# Nanobody design against an Acidobacteriota 8-oxo-dGTP diphosphatase

The target was 8-oxo-dGTP diphosphatase from unclassified Acidobacteriota.

Target sequence: MVIDVVAAVIRRDGKILITQRLDDVDLARLWEFPGGKVEAGESFEVALQREILEELGVEIRIHEEFFTTEHDYITKSVRLHFYVCTILRGEPAPLAVADLRWIRPDELWNFEFPPADADLIARLARDVR

Starting nanobody, numbered sequentially along the chain: QVQLQESGGGLVQAGGSLRLSCAASGSISPFYNMGWYRQAPGKLRELVAAISRNGVTLYADSVKGRFTISRDNAKNTVYLQMNSLKAEDTAVYYCNARAANGGSRKEYWGQGTQVTVSS

Predicted complex (target, then binder):
Amino acid sequence: MVIDVVAAVIRRDGKILITQRLDDVDLARLWEFPGGKVEAGESFEVALQREILEELGVEIRIHEEFFTTEHDYITKSVRLHFYVCTILRGEPAPLAVADLRWIRPDELWNFEFPPADADLIARLARDVR
Amino acid sequence: QVQLQESGGGLVQAGGSLRLSCAASGSISPFYNMGWYRQAPGKLRELVAAISRNGVTLYADSVKGRFTISRDNAKNTVYLQMNSLKAEDTAVYYCNARAANGGSRKEYWGQGTQVTVSS
Repeated sequence: MVIDVVAAVIRRDGKILITQRLDDVDLARLWEFPGGKVEAGESFEVALQREILEELGVEIRIHEEFFTTEHDYITKSVRLHFYVCTILRGEPAPLAVADLRWIRPDELWNFEFPPADADLIARLARDVR
Repeated sequence: QVQLQESGGGLVQAGGSLRLSCAASGSISPFYNMGWYRQAPGKLRELVAAISRNGVTLYADSVKGRFTISRDNAKNTVYLQMNSLKAEDTAVYYCNARAANGGSRKEYWGQGTQVTVSS
């Protein structure tokens, strides 16, 4: 079974927005890119807009798919679709996340992310120009 | 336990207006997103509009500029003002709300209200 997950690389002023999920009970409090599962009958764009609105309370413009990766679990596979985004309206607030931070791409290594995000992190850190 | 009840649907001529309401009962805490979806016969259900807990809105391109979503958090109620209605707006409209459920989020759906736009 393959589950599609969409996530946003939201850029502003040379920085990227990262979040901690509310349902993360891990002591490390891992960081991640905001997003969520695509639901039945839902386009990837609508899913991403819906999740960002819920988590951060902003309307985003979705530019292009930046990166896609697949991570296999025991009972399922997850395809993660990362999109470059900008904010059209609102100021991000931690509505359904534990915390949020605007960080420079070269600071990404200072934060702990799930293993599934490792390739994205490496790419974002190299693409800083 | 959480129940969503829509009202305000009906038959209207093209160019007319309707106002949908959806009241949520049985919830102790505020919802995250509240919104409206619609489904026409033979089509998939689609997002019409959503509004975040802090009031930021999202609209489908097909309704932008014609529909306005708003919410009253004290009453757990979401509204959809539908102006300049077109035949293609004919559908069953469903209220949607999302809330915390332990460490995750749960969706709730209303029963739906029919909107019919005659040309």

All structures and outcomes here were computed predictions, and none was measured.

## CDR2 near target Q49 and L53

The L58F change in CDR2 was predicted to be strongly deleterious relative to the starting design. Leucine had rested against target Q49, whereas the mutant could not be placed reliably on the target. The rigid ring may have been too bulky, but there were no dependable new contacts to confirm this.

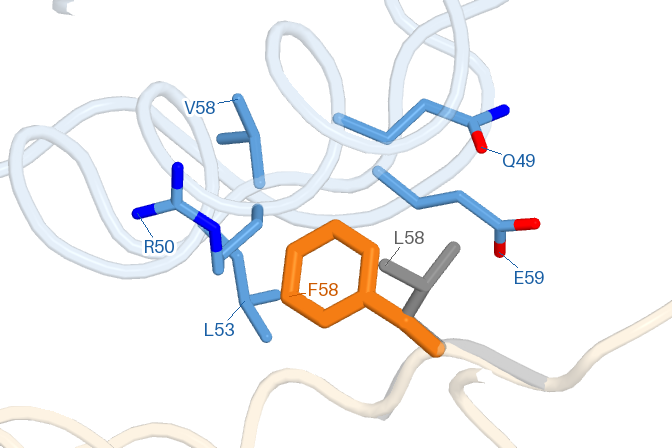
L58F overlaid on the earlier design's pose near target Q49, R50 and L53, with the old side chain gray, the new one orange and target residues blue. Each close-up shows one of several predicted models, with close polar atoms joined by dashes; the text counts only contacts that most of the models share.

The V56Y mutant was expected to be a much weaker binder. Valine had fitted against target L53, G57 and V58, and tyrosine left the binding mode uncertain. This largely nonpolar patch perhaps suited a compact side chain better than a large aromatic one.

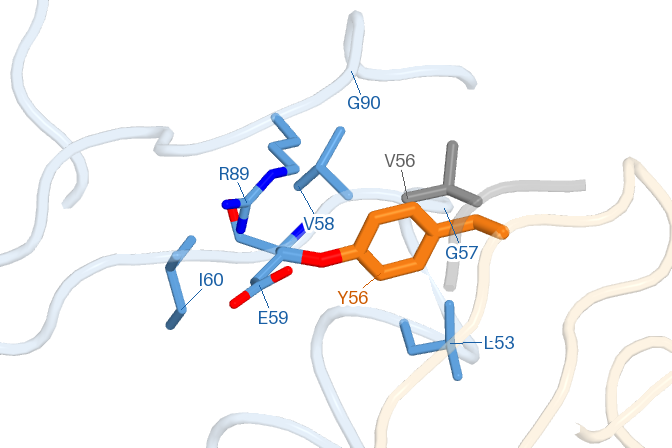
V56Y beside target L53, G57, V58 and neighbouring residues.

## CDR1 and CDR3 near target D23, E54 and A96

In CDR3, G103S was predicted to be highly deleterious. Both glycine and serine only grazed target D23, so the contacts did not explain the result. Glycine allows backbone angles that are difficult for serine, and the loop may have needed that freedom.

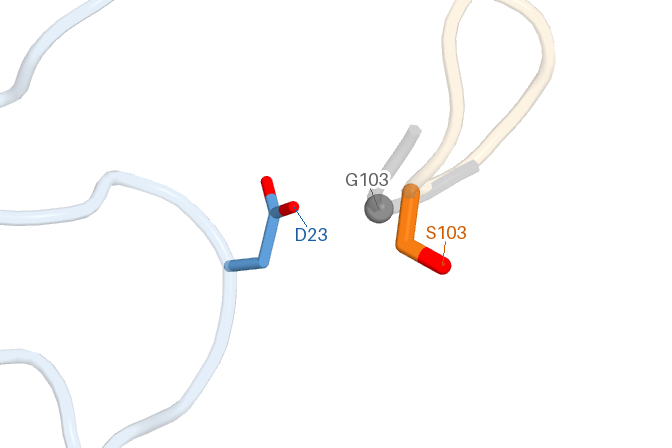
G103S with target D23.

A mutant combining N33T in CDR1 with A100V in CDR3 was expected to be a stronger binder, and it replaced the starting design as the incumbent. Binder N33 had hydrogen-bonded to the backbone of target R50 and E54 and touched L53 and E54, while threonine kept only the packing against E54. Binder A100 had lacked a steady partner, but valine reached target L22 and A96.

Elsewhere, binder Y32, V56 and L58 gained contacts with target L95, E59 and R50, respectively. Binder R53 lost its hydrogen bond to the target L95 backbone, and binder R105 let go of target E54. New hydrophobic packing plausibly outweighed the lost polar bonds, though neither change could be credited alone.

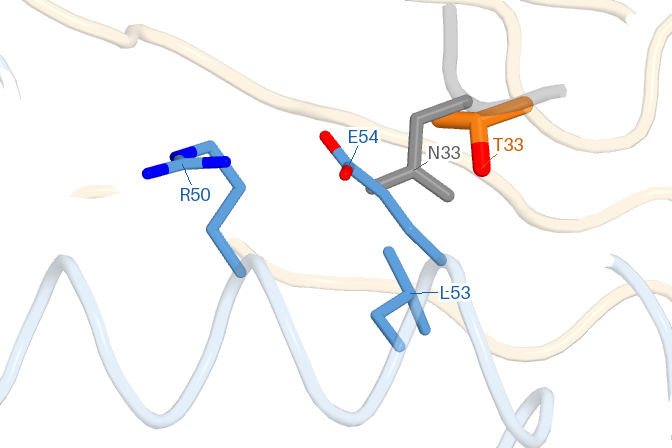
N33T with target R50, L53 and E54.

On this background, Y32N in CDR1 was predicted to be neutral and was not kept. Tyrosine had lain against target E54, L95 and A96. Asparagine still touched E54 and hydrogen-bonded to the backbone of E54 and L95. Among other shifts, the salt bridge to target E54 passed from binder R98 to R105, and binder V100 lost target L22. The gains and losses appeared to cancel.

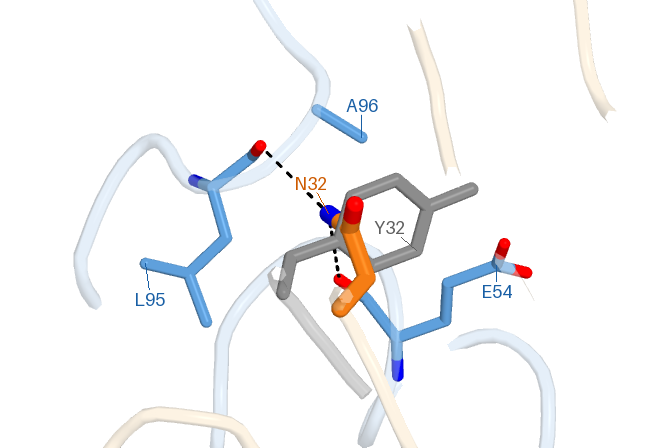
Y32N with target E54, L95 and A96.

## CDR2 along target Q49 to E59

With L58T, the nanobody was expected to be a far weaker binder than the incumbent. Leucine had contacted target Q49 and R50, and threonine yielded no trustworthy complex. Since both a smaller and a larger residue had fared badly, this part of the target helix seemed to favor leucine's shape.

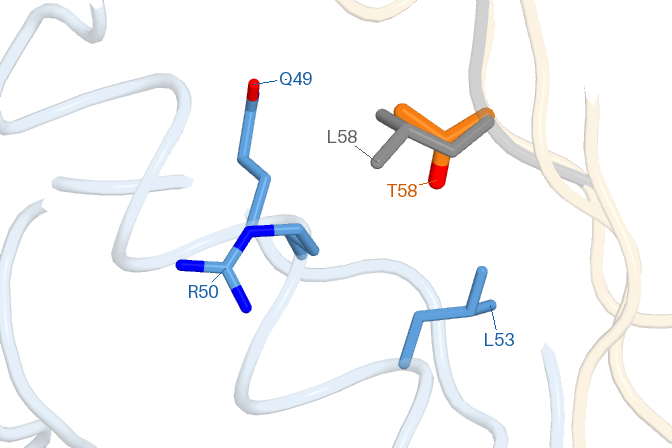
L58T overlaid on the earlier design's pose, with target Q49, R50 and L53.

Together, N54D and V56E were predicted to be severely deleterious. Binder N54 had only skirted target G57, E91 and L95, while binder V56 had sat against target L53, G57, V58 and E59. The mutant's placement was unresolved. Two new negative charges near target E59 and E91 may have been repelled, or losing valine's packing may have been enough.

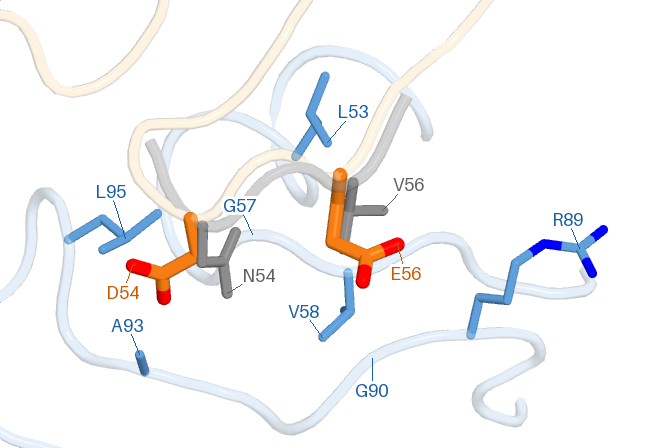
N54D and V56E with target residues including L53, G57, V58 and L95.

The T57R change was predicted to be neutral, and the incumbent stayed. Either side chain made only marginal contact with target L53 and E59, and arginine formed no salt bridge. Binder N54 gained a hydrogen bond to the target G57 backbone without evident benefit.

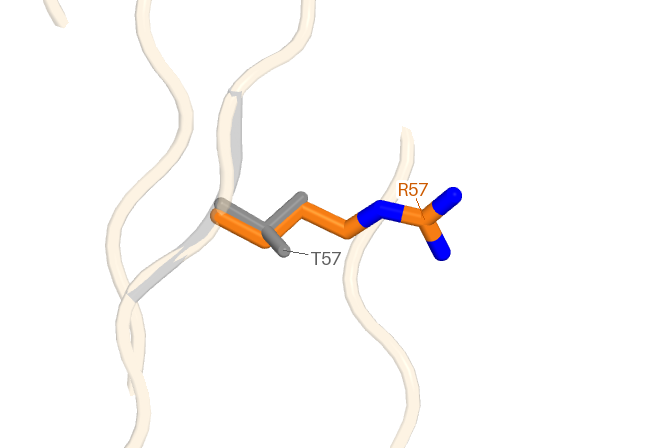
T57R, with no target residue close enough to be drawn.

## CDR1 beside target L95

Shortening a CDR1 side chain through Y32A was predicted to be beneficial, and the change joined N33T and A100V in the incumbent. Of tyrosine's target partners E54, L95 and A96, alanine kept only L95, while binder T33 gained target L53. Removing the ring may have let the loop settle better. Asparagine had allowed the same T33 contact without a net gain, so alanine's small, nonpolar character probably mattered too.

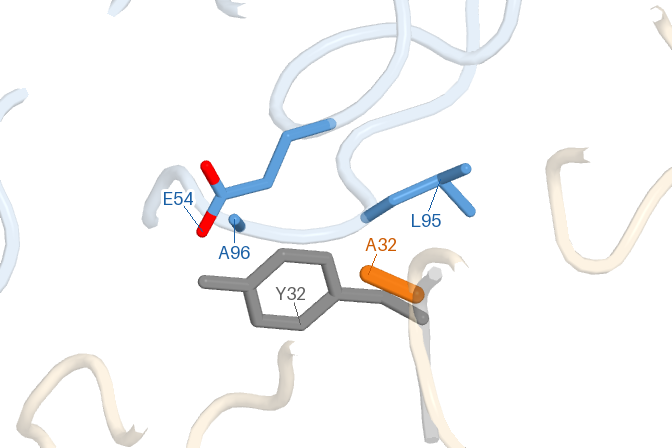
Y32A with target E54, L95 and A96.

## CDR2 and CDR3 around the target helix and nearby loops

The CDR2 double mutant A50L and L58H was expected to be a much weaker binder than the new incumbent. Binder A50 had scarcely reached target L53, whereas leucine pressed against target R50 and L53. Histidine preserved position 58's contact with target Q49. However, binder A32 lost target L95, and binder R105 stopped packing against target E55. Added bulk may have shifted the nanobody, although replacing binder L58 had already been costly on its own.

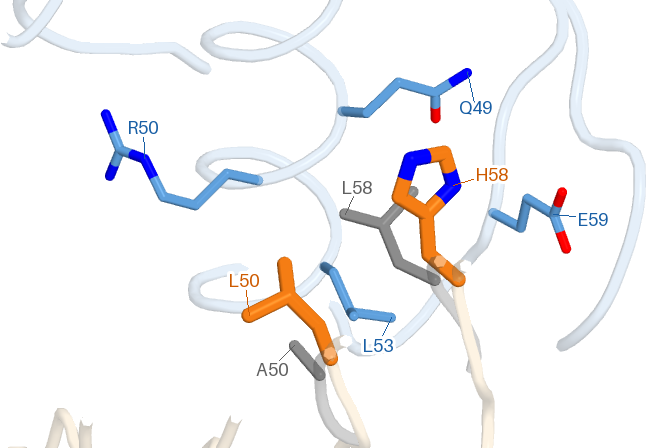
A50L and L58H with target Q49, R50, L53 and E59.

In CDR3, R105F was predicted to be strongly deleterious. In the incumbent, arginine formed salt bridges with target E51, E54 and E55 and lay against the latter two. Phenylalanine touched target E54 and A96 but could not pair with the acidic cluster, which was the likely cost.

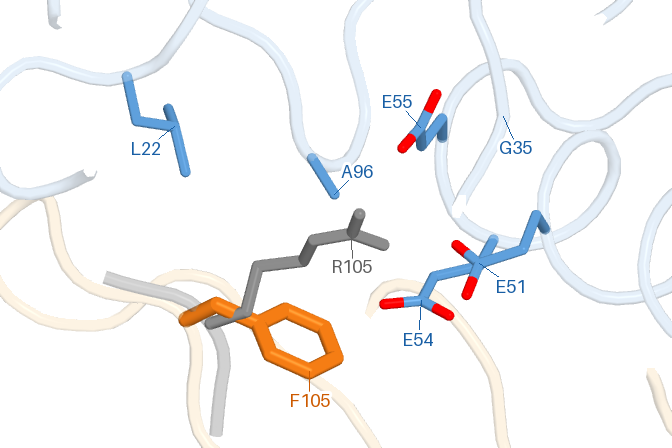
R105F with target residues including E51, E54, E55 and A96.

At the same position, R105K was predicted to be neutral and was not adopted. Lysine retained the salt bridges to target E51 and E55, although neither it nor binder R98 bridged to target E54. Set beside phenylalanine, this suggested that positive charge mattered more than arginine's exact shape.

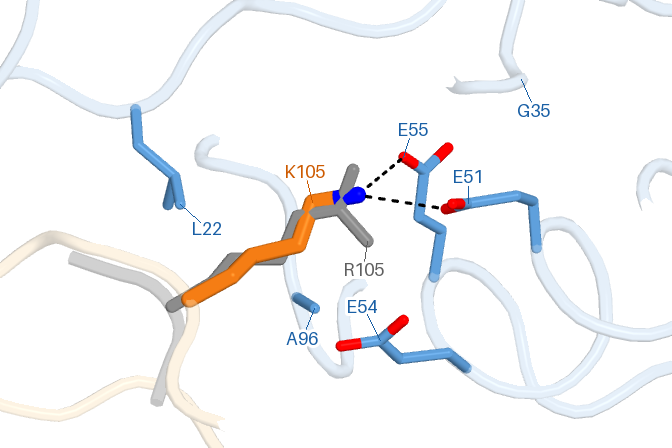
R105K with target residues including E51, E54 and E55.

The V100L mutant was expected to be a weaker binder. Leucine met target L22 and A96 just as valine had, but binder A32 lost target L95 and binder R98 lost its salt bridge to target E54. The longer side chain may have nudged neighbouring parts of the interface apart.

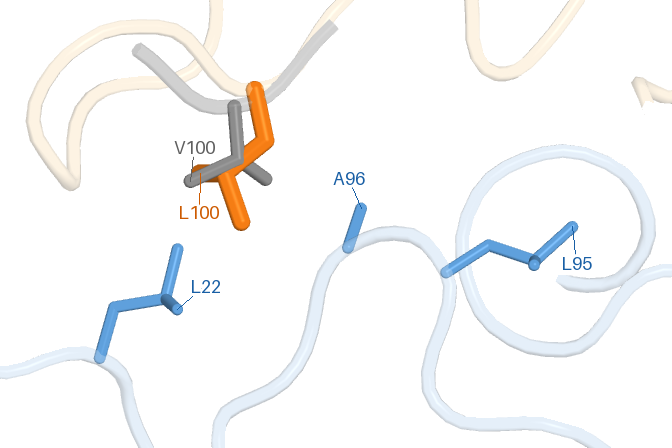
V100L with target L22, L95 and A96.

Further along CDR3, S104R was predicted to be neutral, leaving the incumbent in place. Serine had only brushed target L22 and D24, while arginine lay against D24 and formed a salt bridge with it. Such a peripheral ion pair may barely repay the cost of shedding water and ordering a long side chain.

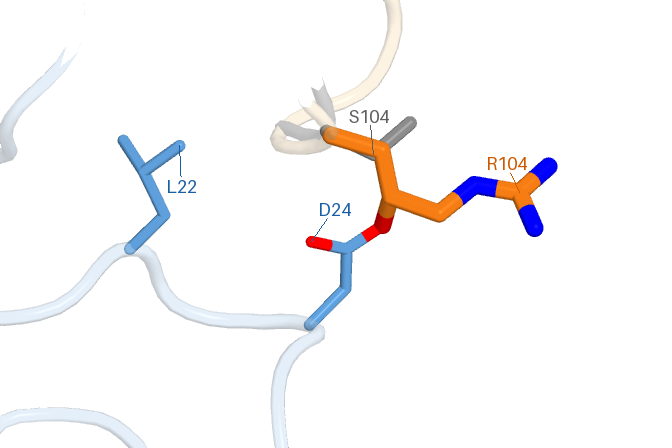
S104R with target L22 and D24.

The A50R change in CDR2 was predicted to be highly deleterious. Alanine had made slight contact with target L53, and arginine only grazed target R50 and L53, so the contacts offered little explanation. Repulsion from target R50 was possible, as was a size limit that would also fit the A50L double mutant.

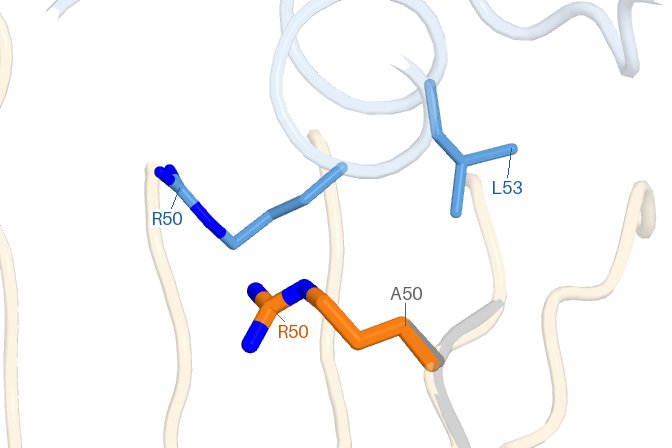
Binder change A50R with target R50 and L53.

A mutant carrying S52D in CDR2 and R98H in CDR3 was expected to be a far weaker binder. Binder S52 had touched target L53, and binder R98 had formed salt bridges with target E39 and E54 despite lying near target R50. No reliable arrangement emerged for the mutant. Placing a charge against leucine or exchanging arginine for a mostly uncharged histidine could each have been responsible.

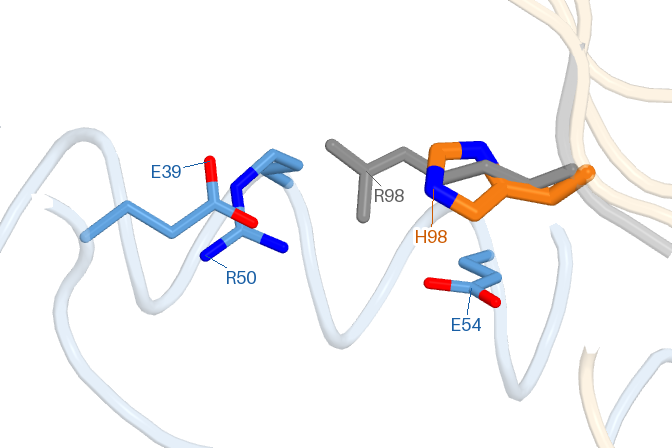
R98H overlaid on the earlier design's pose, with target E39, R50 and E54.

Pairing T57Y in CDR2 with S104R in CDR3 was predicted to be neutral, and neither change was kept. Like threonine, tyrosine hardly engaged target E59 and R89. Arginine this time only skimmed target D24, much as serine had, suggesting that its earlier salt bridge was not a stable feature.

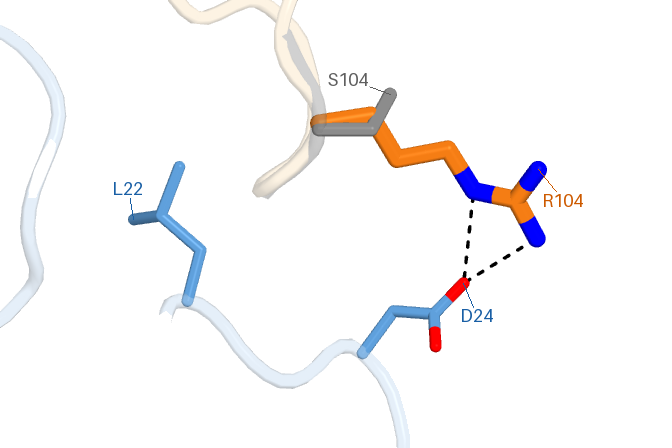
S104R in the double mutant, with target L22 and D24.

## The whole interface

The best design carried Y32A, N33T and A100V. It was expected to be a much stronger binder than the starting nanobody, and its interface was predicted with confidence.

Final sequence: QVQLQESGGGLVQAGGSLRLSCAASGSISPFATMGWYRQAPGKLRELVAAISRNGVTLYADSVKGRFTISRDNAKNTVYLQMNSLKAEDTAVYYCNARAVNGGSRKEYWGQGTQVTVSS

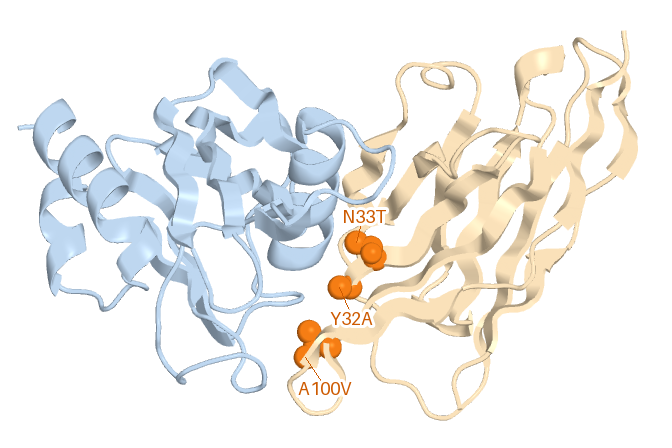
The final complex, with the target pale blue, the binder pale orange and the side chains changed by Y32A, N33T and A100V as orange spheres.

The predictions favored positive charge in CDR3 facing the target's glutamates. Binder R105 paired with target E51, E54 and E55, and lysine was an acceptable substitute. Binder R98 paired with target E39 and E54, though it was never changed alone.

Around these charges, the predictions favored small or aliphatic side chains. In CDR2, these were binder S52 against target L53, binder V56 against target L53 and G57 to E59, and binder L58 against target Q49. Binder A32 suited target L95. Binder T33 against target L53 and E54, and binder V100 against target L22 and A96, were favored as a pair.

Binder positions 57 and 104 tolerated larger residues without predicted gain. The changes to avoid were replacing binder L58 or G103, enlarging A50 or V56, lengthening V100 to leucine and removing the charge at 105. New acidic residues in CDR2 were also disfavored, although they were tried only in double mutants.